The target is a Uma2 family endonuclease from Chloroflexineae: MPTITAPPAPAPPAPPSDYSVLPAPAQAWTEADLLRLGHDDHRQYELVRGELRQMSPANSVHGNLEFRFAVALGKYLEQHPLGEGYTGDTGFQLSAEPLTIRSPDLAFIRTERLPTGSRPAFLPLAPDLVIEIVSPSESARTIAEKVSDYLAAGTRLLWIVYPEQQHVHEYRAAHAFHIYHAGDTLDGRDVLPGFRFALAALFG

The starting binder is a nanobody (VHH): QLQLVESGGGLVQAGGSMRLSCAASGSTYNGAMGWHRQAPGKQRELVAAIKSNNTYYDDSVKGRFTISRDNTKNTVYLQMNSLKVEDTAVYYCARIGGGGIRFTYWGQGTQVTVSS

Backbone model:
Amino acid sequence: MPTITAPPAPAPPAPPSDYSVLPAPAQAWTEADLLRLGHDDHRQYELVRGELRQMSPANSVHGNLEFRFAVALGKYLEQHPLGEGYTGDTGFQLSAEPLTIRSPDLAFIRTERLPTGSRPAFLPLAPDLVIEIVSPSESARTIAEKVSDYLAAGTRLLWIVYPEQQHVHEYRAAHAFHIYHAGDTLDGRDVLPGFRFALAALFG
Amino acid sequence: QLQLVESGGGLVQAGGSMRLSCAASGSTYNGAMGWHRQAPGKQRELVAAIKSNNTYYDDSVKGRFTISRDNTKNTVYLQMNSLKVEDTAVYYCARIGGGGIRFTYWGQGTQVTVSS
């Protein structure tokens, strides 16, 4: 007679997710699907290796820091027309196969890399600079995934902003970063020559 | 075609108050708008900006100036209190172009003169 064993204990509840995953269709998700979903319900969506993720809304602290950073970059670009900056409304195709389209909080692309003529809905390139402002709901795993995706796609300078710690992690390679503290000044390096941004102006 | 028209400028004594208005003609716009100022012989500088509920203020005006927006009137306001002589400038309303972060649409400007 087979031994009857006790049923396994119920799994602990899953931790809260920092995004929702939409069920895959019979065909893979496409760029057109992402555009249609964003247009139809005005929500923020990303594709990550074919997985369609619905992002959590940003909180007011995240929105304010994003805006302050955008203002600083915009002031610089008014005097140094080296390229174009983008807010979180713009998606970038980081990979065609598997399809990955992310919408960073802020991005910058040098002029010589921009498409000529009509601008596609999603830019088919990684930005030269990406700025991501961490929300309280984002896990360390999700942040590491974003860092890996941008750098692998060719982003040259990546700033991950941690509002609670008042830190910025700067990546220029996948496995090395520099930590800037609230009293420090960011440097645009060769991506934004002469750009300097005191973190006291961001976090103050 | 978009036009930004400033109003409300003029002469005011130091310590006084003034409110600037910027009416936008054309389509409703949900992106960032702002106020710049330019004093004679100086570079144009961003004074305040607003996008949704997020605001930015230059350190020289924090606590004295308030930017606000009425989307039903497609109008942005700058309330200027405790005015100082160094606030004297031409004030320009501006708006960011679509998808970008630079101010690309500009009004004609309105003069604000603060006398001692």

The site spans a target helix bearing N64, F67, V71, K75 and L77, and a neighbouring strand around G85 and Y86. Numbering is sequential along each chain and follows no antibody scheme. All structures and binding outcomes here are computed predictions, not measurements. Each variant makes replacements in the parent sequence, the best binder so far.

## Variant 1

A49 in CDR2 rests against target F67. Will A49W let the binder engage the target more strongly?

No, predicted binding is far weaker, and no reliable pose emerges. Tryptophan may be too bulky to sit comfortably here.

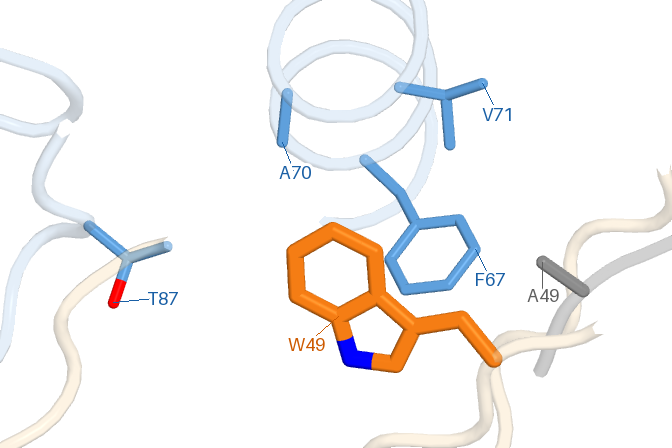
A49W is shown near target F67 and V71, with the old side chain gray, the new one orange and target residues blue. Only one of the repeated predictions is pictured each time, with dashes for its possible hydrogen bonds; only those that persist from model to model count as bonds in the text.

## Variant 2

N54 hydrogen-bonds to the target backbone at G63 and N64, Y56 meets target F67 and V71, I101 lies between helix and strand, and F103 grazes target E78. Does N54D/Y56L/I101P/F103M weaken binding?

Yes, greatly, in the prediction. The binder has no settled placement. Proline may distort CDR3, but no replacement can be singled out.

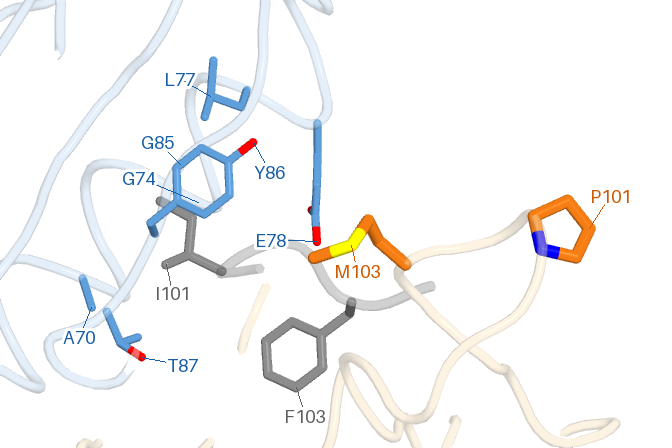
I101P/F103M is overlaid on the parent pose near target L77, E78 and Y86.

## Variant 3

Y56 touches target F67 and V71, G100 skims the strand, and I101 and R102 share target L77. Is Y56M/G100D/I101S/R102S bad news for binding?

Yes, very bad news for predicted binding, with no convincing complex. Losing nonpolar surface to the serines is one possible cause.

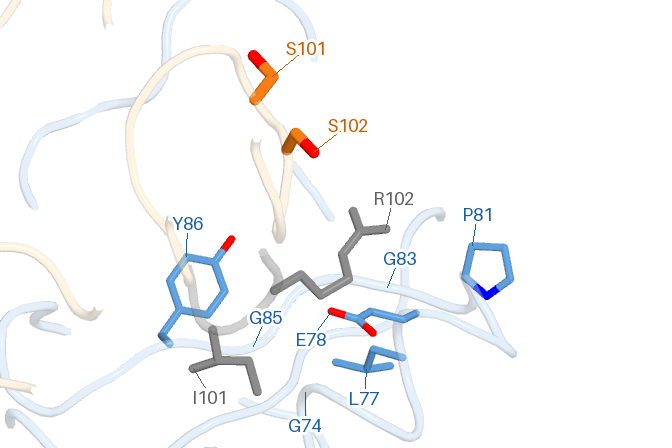
I101S/R102S is overlaid on the parent pose near target L77 and E78.

## Variant 4

T28 has no lasting contact, K51 lies against target F67, R102 meets target L77 and E78, and F103 brushes the latter. Pick the word for binding with T28I/K51F/R102T/F103Y: stronger or weaker?

Much weaker, as modelled. Without a dependable pose, the contacts cannot say which replacement matters.

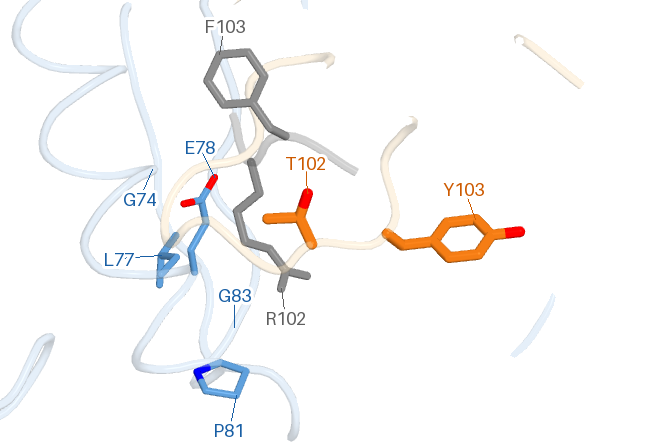
R102T/F103Y is overlaid on the parent pose near target L77 and E78.

## Variant 5

K51 in CDR2 leans on target F67. Will K51F alone tighten the binder's hold?

No, the computed hold is far weaker and the pose uncertain. This replacement could suffice to explain the previous loss. A rigid ring perhaps cannot fit where flexible, charged lysine does.

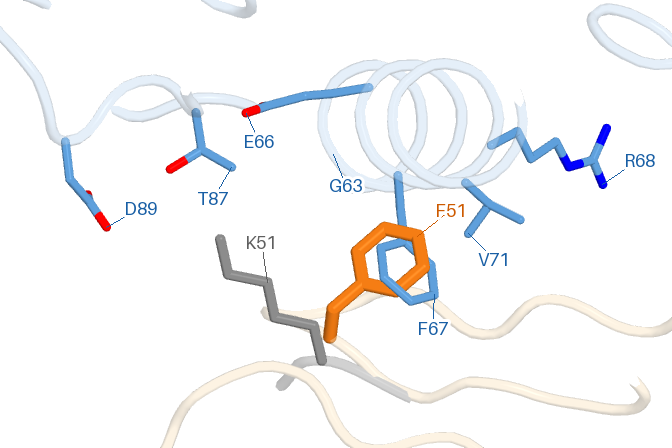
K51F is shown near target E66 and F67.

## Variant 6

I101 in CDR3 contacts target L73, G74, L77, G85 and Y86. Does I101V weaken binding?

No, it greatly strengthens predicted binding and enters the parent sequence. V101 nestles against target A70, L73, G74 and G85, while binder G99 gains a backbone-to-backbone hydrogen bond with target T87. Removing one carbon plausibly lets the loop settle closer.

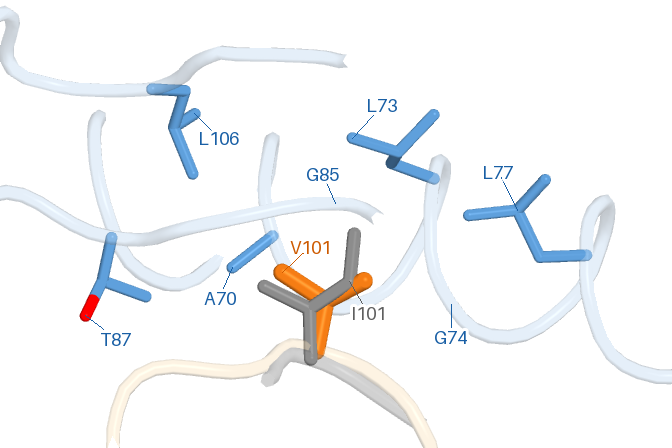
I101V is shown among target A70, L73, G74 and G85.

## Variant 7

N54 and Y56 hydrogen-bond to target N64 and K75 respectively, G100 skims the strand, and R102 touches target L77. Does N54R/Y56H/G100I/R102P spell trouble for binding?

Yes, modelled binding falls sharply, leaving no trustworthy pose. Isoleucine and proline flanking V101 may constrain the loop, though the CDR2 replacements could also contribute.

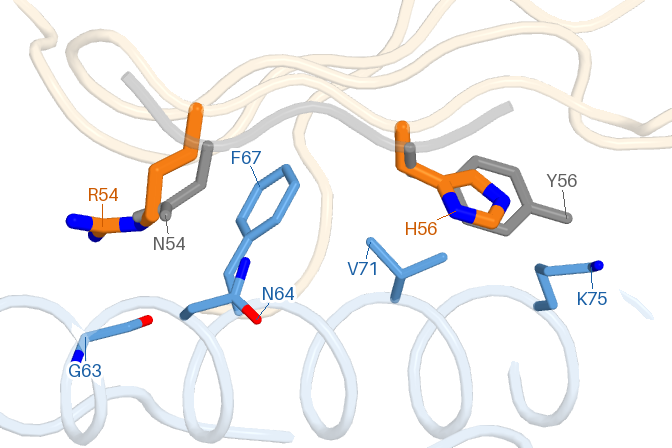
N54R/Y56H is shown near target N64, F67 and K75.

## Variant 8

A32 in CDR1 hardly reaches target F67. Which describes binding with A32I: stronger or weaker?

Stronger, by prediction, and A32I is carried forward. I32 packs against target F67, and binder Y56 regains contact with that ring. The larger hydrophobic side chain probably fills a gap.

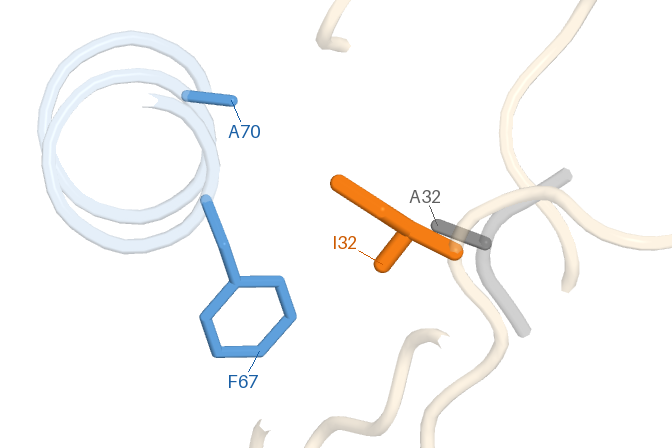
A32I is shown beside target F67 and A70.

## Variant 9

G98 in CDR3 makes no persistent target contact. Will G98T help the binder engage more strongly?

No, about as strongly in the model, so the parent sequence stays. T98 likewise finds no steady partner, which may explain the indifference.

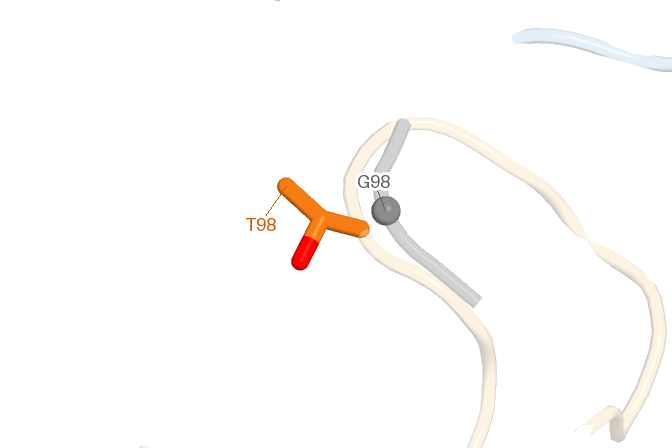
G98T is shown with no target residue near enough to draw.

## Variant 10

A49 contacts target F67, while T55, G100 and F103 only brush that ring, the strand and target E78 respectively. Does A49Y/T55Y/G100Y/F103Y weaken binding?

Yes, severely, as computed, and no clear pose remains. The added rings may crowd the interface, as tryptophan seems to at position 49.

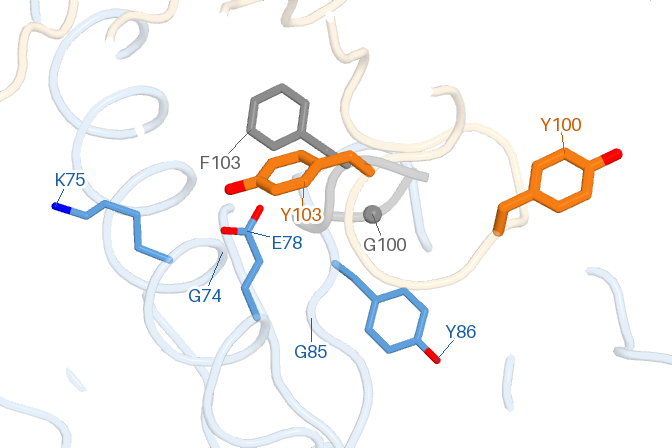
G100Y/F103Y is overlaid on the parent pose near target E78 and Y86.

## Variant 11

Y56 contacts target F67, V71 and K75, hydrogen-bonding to the last. I96 has no steady partner, G100 grazes the strand, and R102 meets target L77. Is Y56F/I96T/G100R/R102T bad news?

No, it is good news for predicted binding, and all four join the parent sequence. R100 forms a salt bridge with target E84 and lies against Y86, though near the target's like-charged R119. V101 gains a backbone hydrogen bond with target G85. F56 keeps its packing without the hydrogen bond, T102 still meets target L77, and T96 stays unengaged. A firmer grip on the strand is a plausible reason, but no replacement is isolated here.

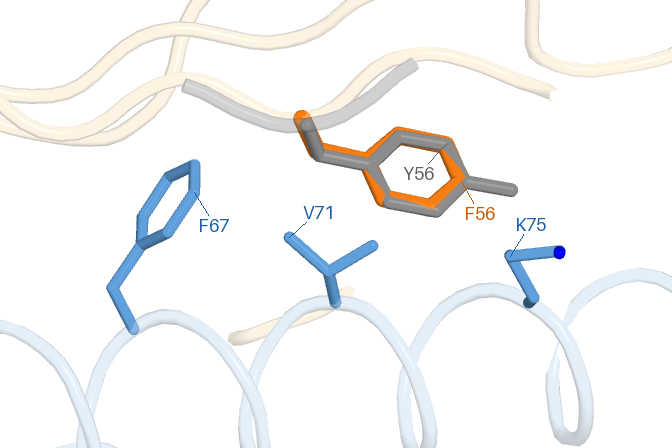
Y56F is shown against target F67, V71 and K75.

## Variant 12

I50 in CDR2 makes glancing contact with target F67. Choose a word for binding with I50D: stronger or weaker?

Neither, as the predictions are about equal, and I50 stays. D50 is just as marginal, suggesting this side chain contributes little to the interface.

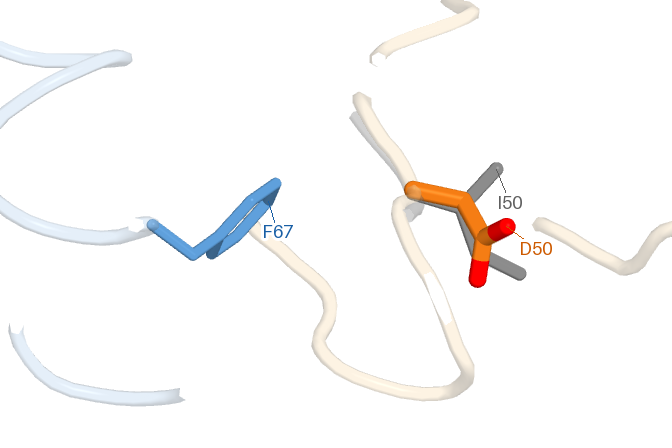
I50D is shown near target F67.

## Variant 13

I32 touches target F67, R100 pairs with target E84, V101 sits between helix and strand, and F103 grazes target E78. Will I32V/R100S/V101A/F103R strengthen engagement?

No, it is expected to be far weaker, with no reliable placement. Shortening three contacting side chains probably sacrifices packing and the salt bridge, though individual effects are unresolved.

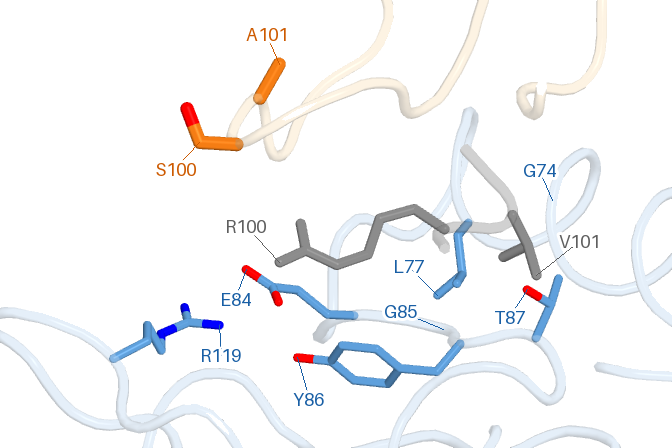
R100S/V101A is overlaid on the parent pose near target E84, G85 and Y86.

## Variant 14

T55 in CDR2 now only brushes target F67. Does T55Y weaken binding?

No, computed binding looks unaffected, and T55 is retained. Y55 also scarcely reaches the ring, so its extra bulk apparently goes unused.

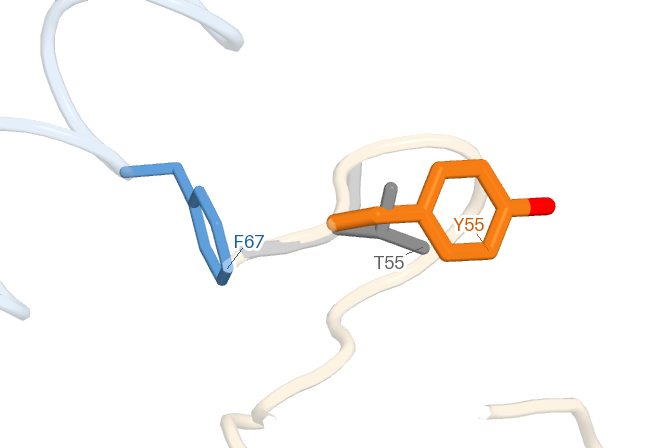
T55Y is shown near target F67.

## Variant 15

I32, K51 and N54 surround target F67, N54 hydrogen-bonds to target N64, and R100 pairs with target E84. Is I32L/K51R/N54P/R100K bad news for binding?

Yes, predicted binding drops, and the parent sequence stands. L32 adds target V71, R51 forms a salt bridge with target E66, and K100 keeps target E84, while P54 loses target N64. These contacts do not clearly explain the decline, although proline might strain CDR2.

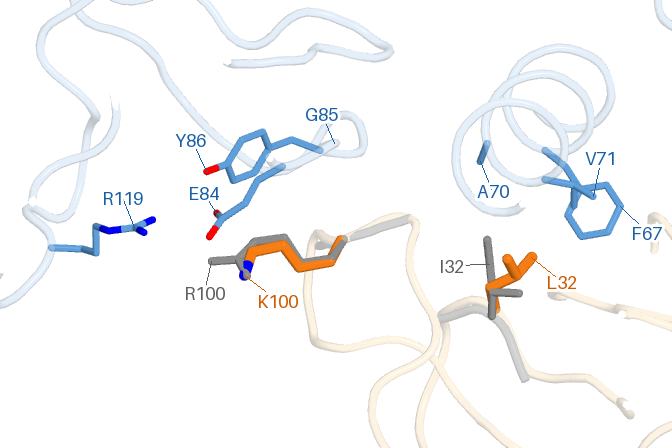
I32L/R100K is shown with target F67, V71, E84 and Y86.

## Variant 16

N54 touches target F67 and hydrogen-bonds to target N64. Is binding with N54A stronger or weaker?

Neither, it is modelled as about equal, and N54 remains. A54 keeps only the ring contact, so the hydrogen bond appears dispensable.

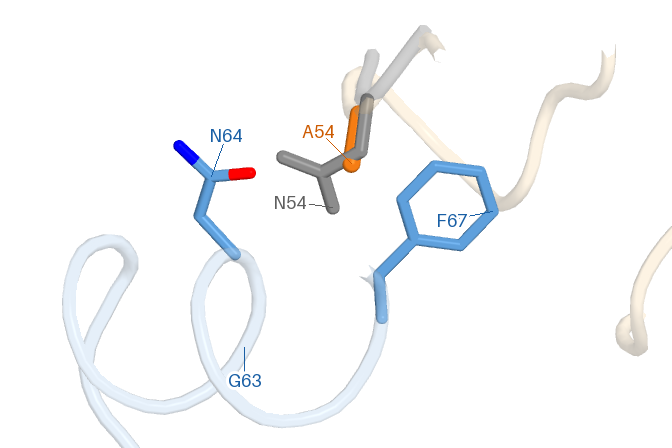
N54A is shown near target G63, N64 and F67.

## Variant 17

A49 now lightly touches target F67 and V71. Will A49W let this parent sequence engage more strongly?

No, less strongly by prediction, so it is dropped. This time a pose holds, with W49 against target V71 and G74. The improved interface may tolerate the bulk better, though still at a cost.

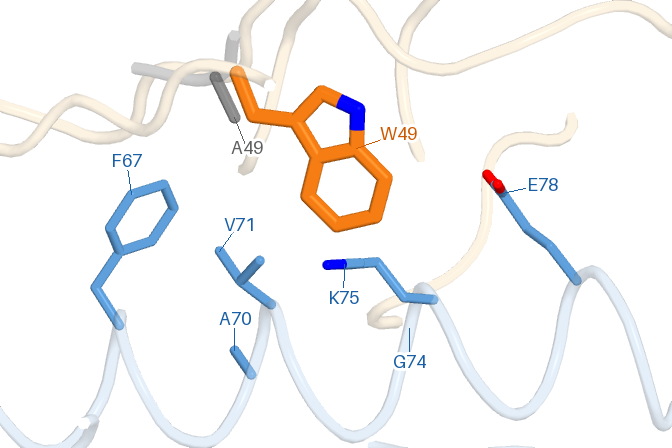
A49W is shown near target F67, V71 and G74.

## Variant 18

F56 lies across target F67, V71 and K75. Does F56Y weaken binding?

No, predicted binding is essentially unchanged, and F56 stays. Y56 keeps the packing and restores the hydrogen bond to target K75 without evident benefit. The gain in variant 11 therefore probably comes from its other replacements.

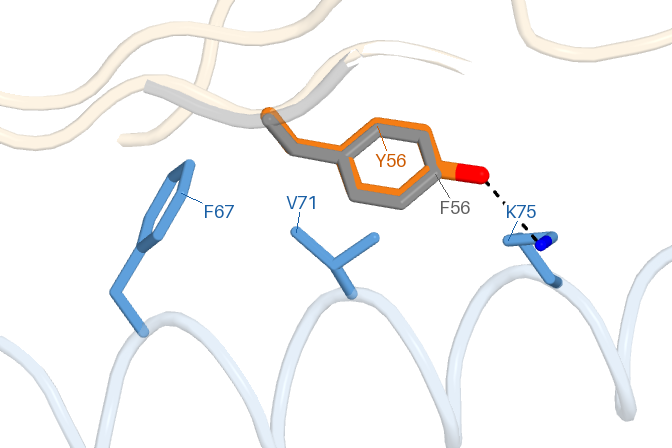
F56Y is shown against target F67, V71 and K75.

## What the target wants

The best design carries A32I/Y56F/I96T/G100R/I101V/R102T and is predicted to bind far better than the start: QLQLVESGGGLVQAGGSMRLSCAASGSTYNGIMGWHRQAPGKQRELVAAIKSNNTFYDDSVKGRFTISRDNTKNTVYLQMNSLKVEDTAVYYCARTGGGRVTFTYWGQGTQVTVSS

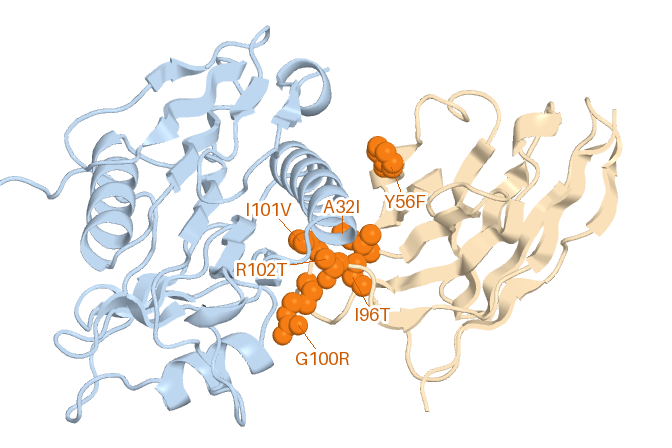
The final complex shows the target in pale blue and the binder in pale orange, with side chains that differ from the start as orange spheres.

The predictions favor a binder that grips two patches. Around target F67 and V71, they favor isoleucine over alanine at binder position 32, lysine over phenylalanine at 51, and a small residue at 49. Either phenylalanine or tyrosine serves at 56.

Between helix and strand, they favor compact valine at binder position 101, with the CDR3 backbone hydrogen-bonded to target G85 and T87. A positive side chain at 100, facing target E84, looks useful but is never tested alone. Binder T102, L46 and H36 complete the interface at target L77, K75 and E78 respectively.

The single replacements tried at binder positions 50, 54, 55 and 98 make little predicted difference, and side-chain hydrogen bonds to target N64 and K75 seem optional. The predictions argue against bulky rings at 49 and 51 and, less certainly because the evidence comes from combined replacements, against proline in the contacting part of CDR3 or anything smaller than valine at 101.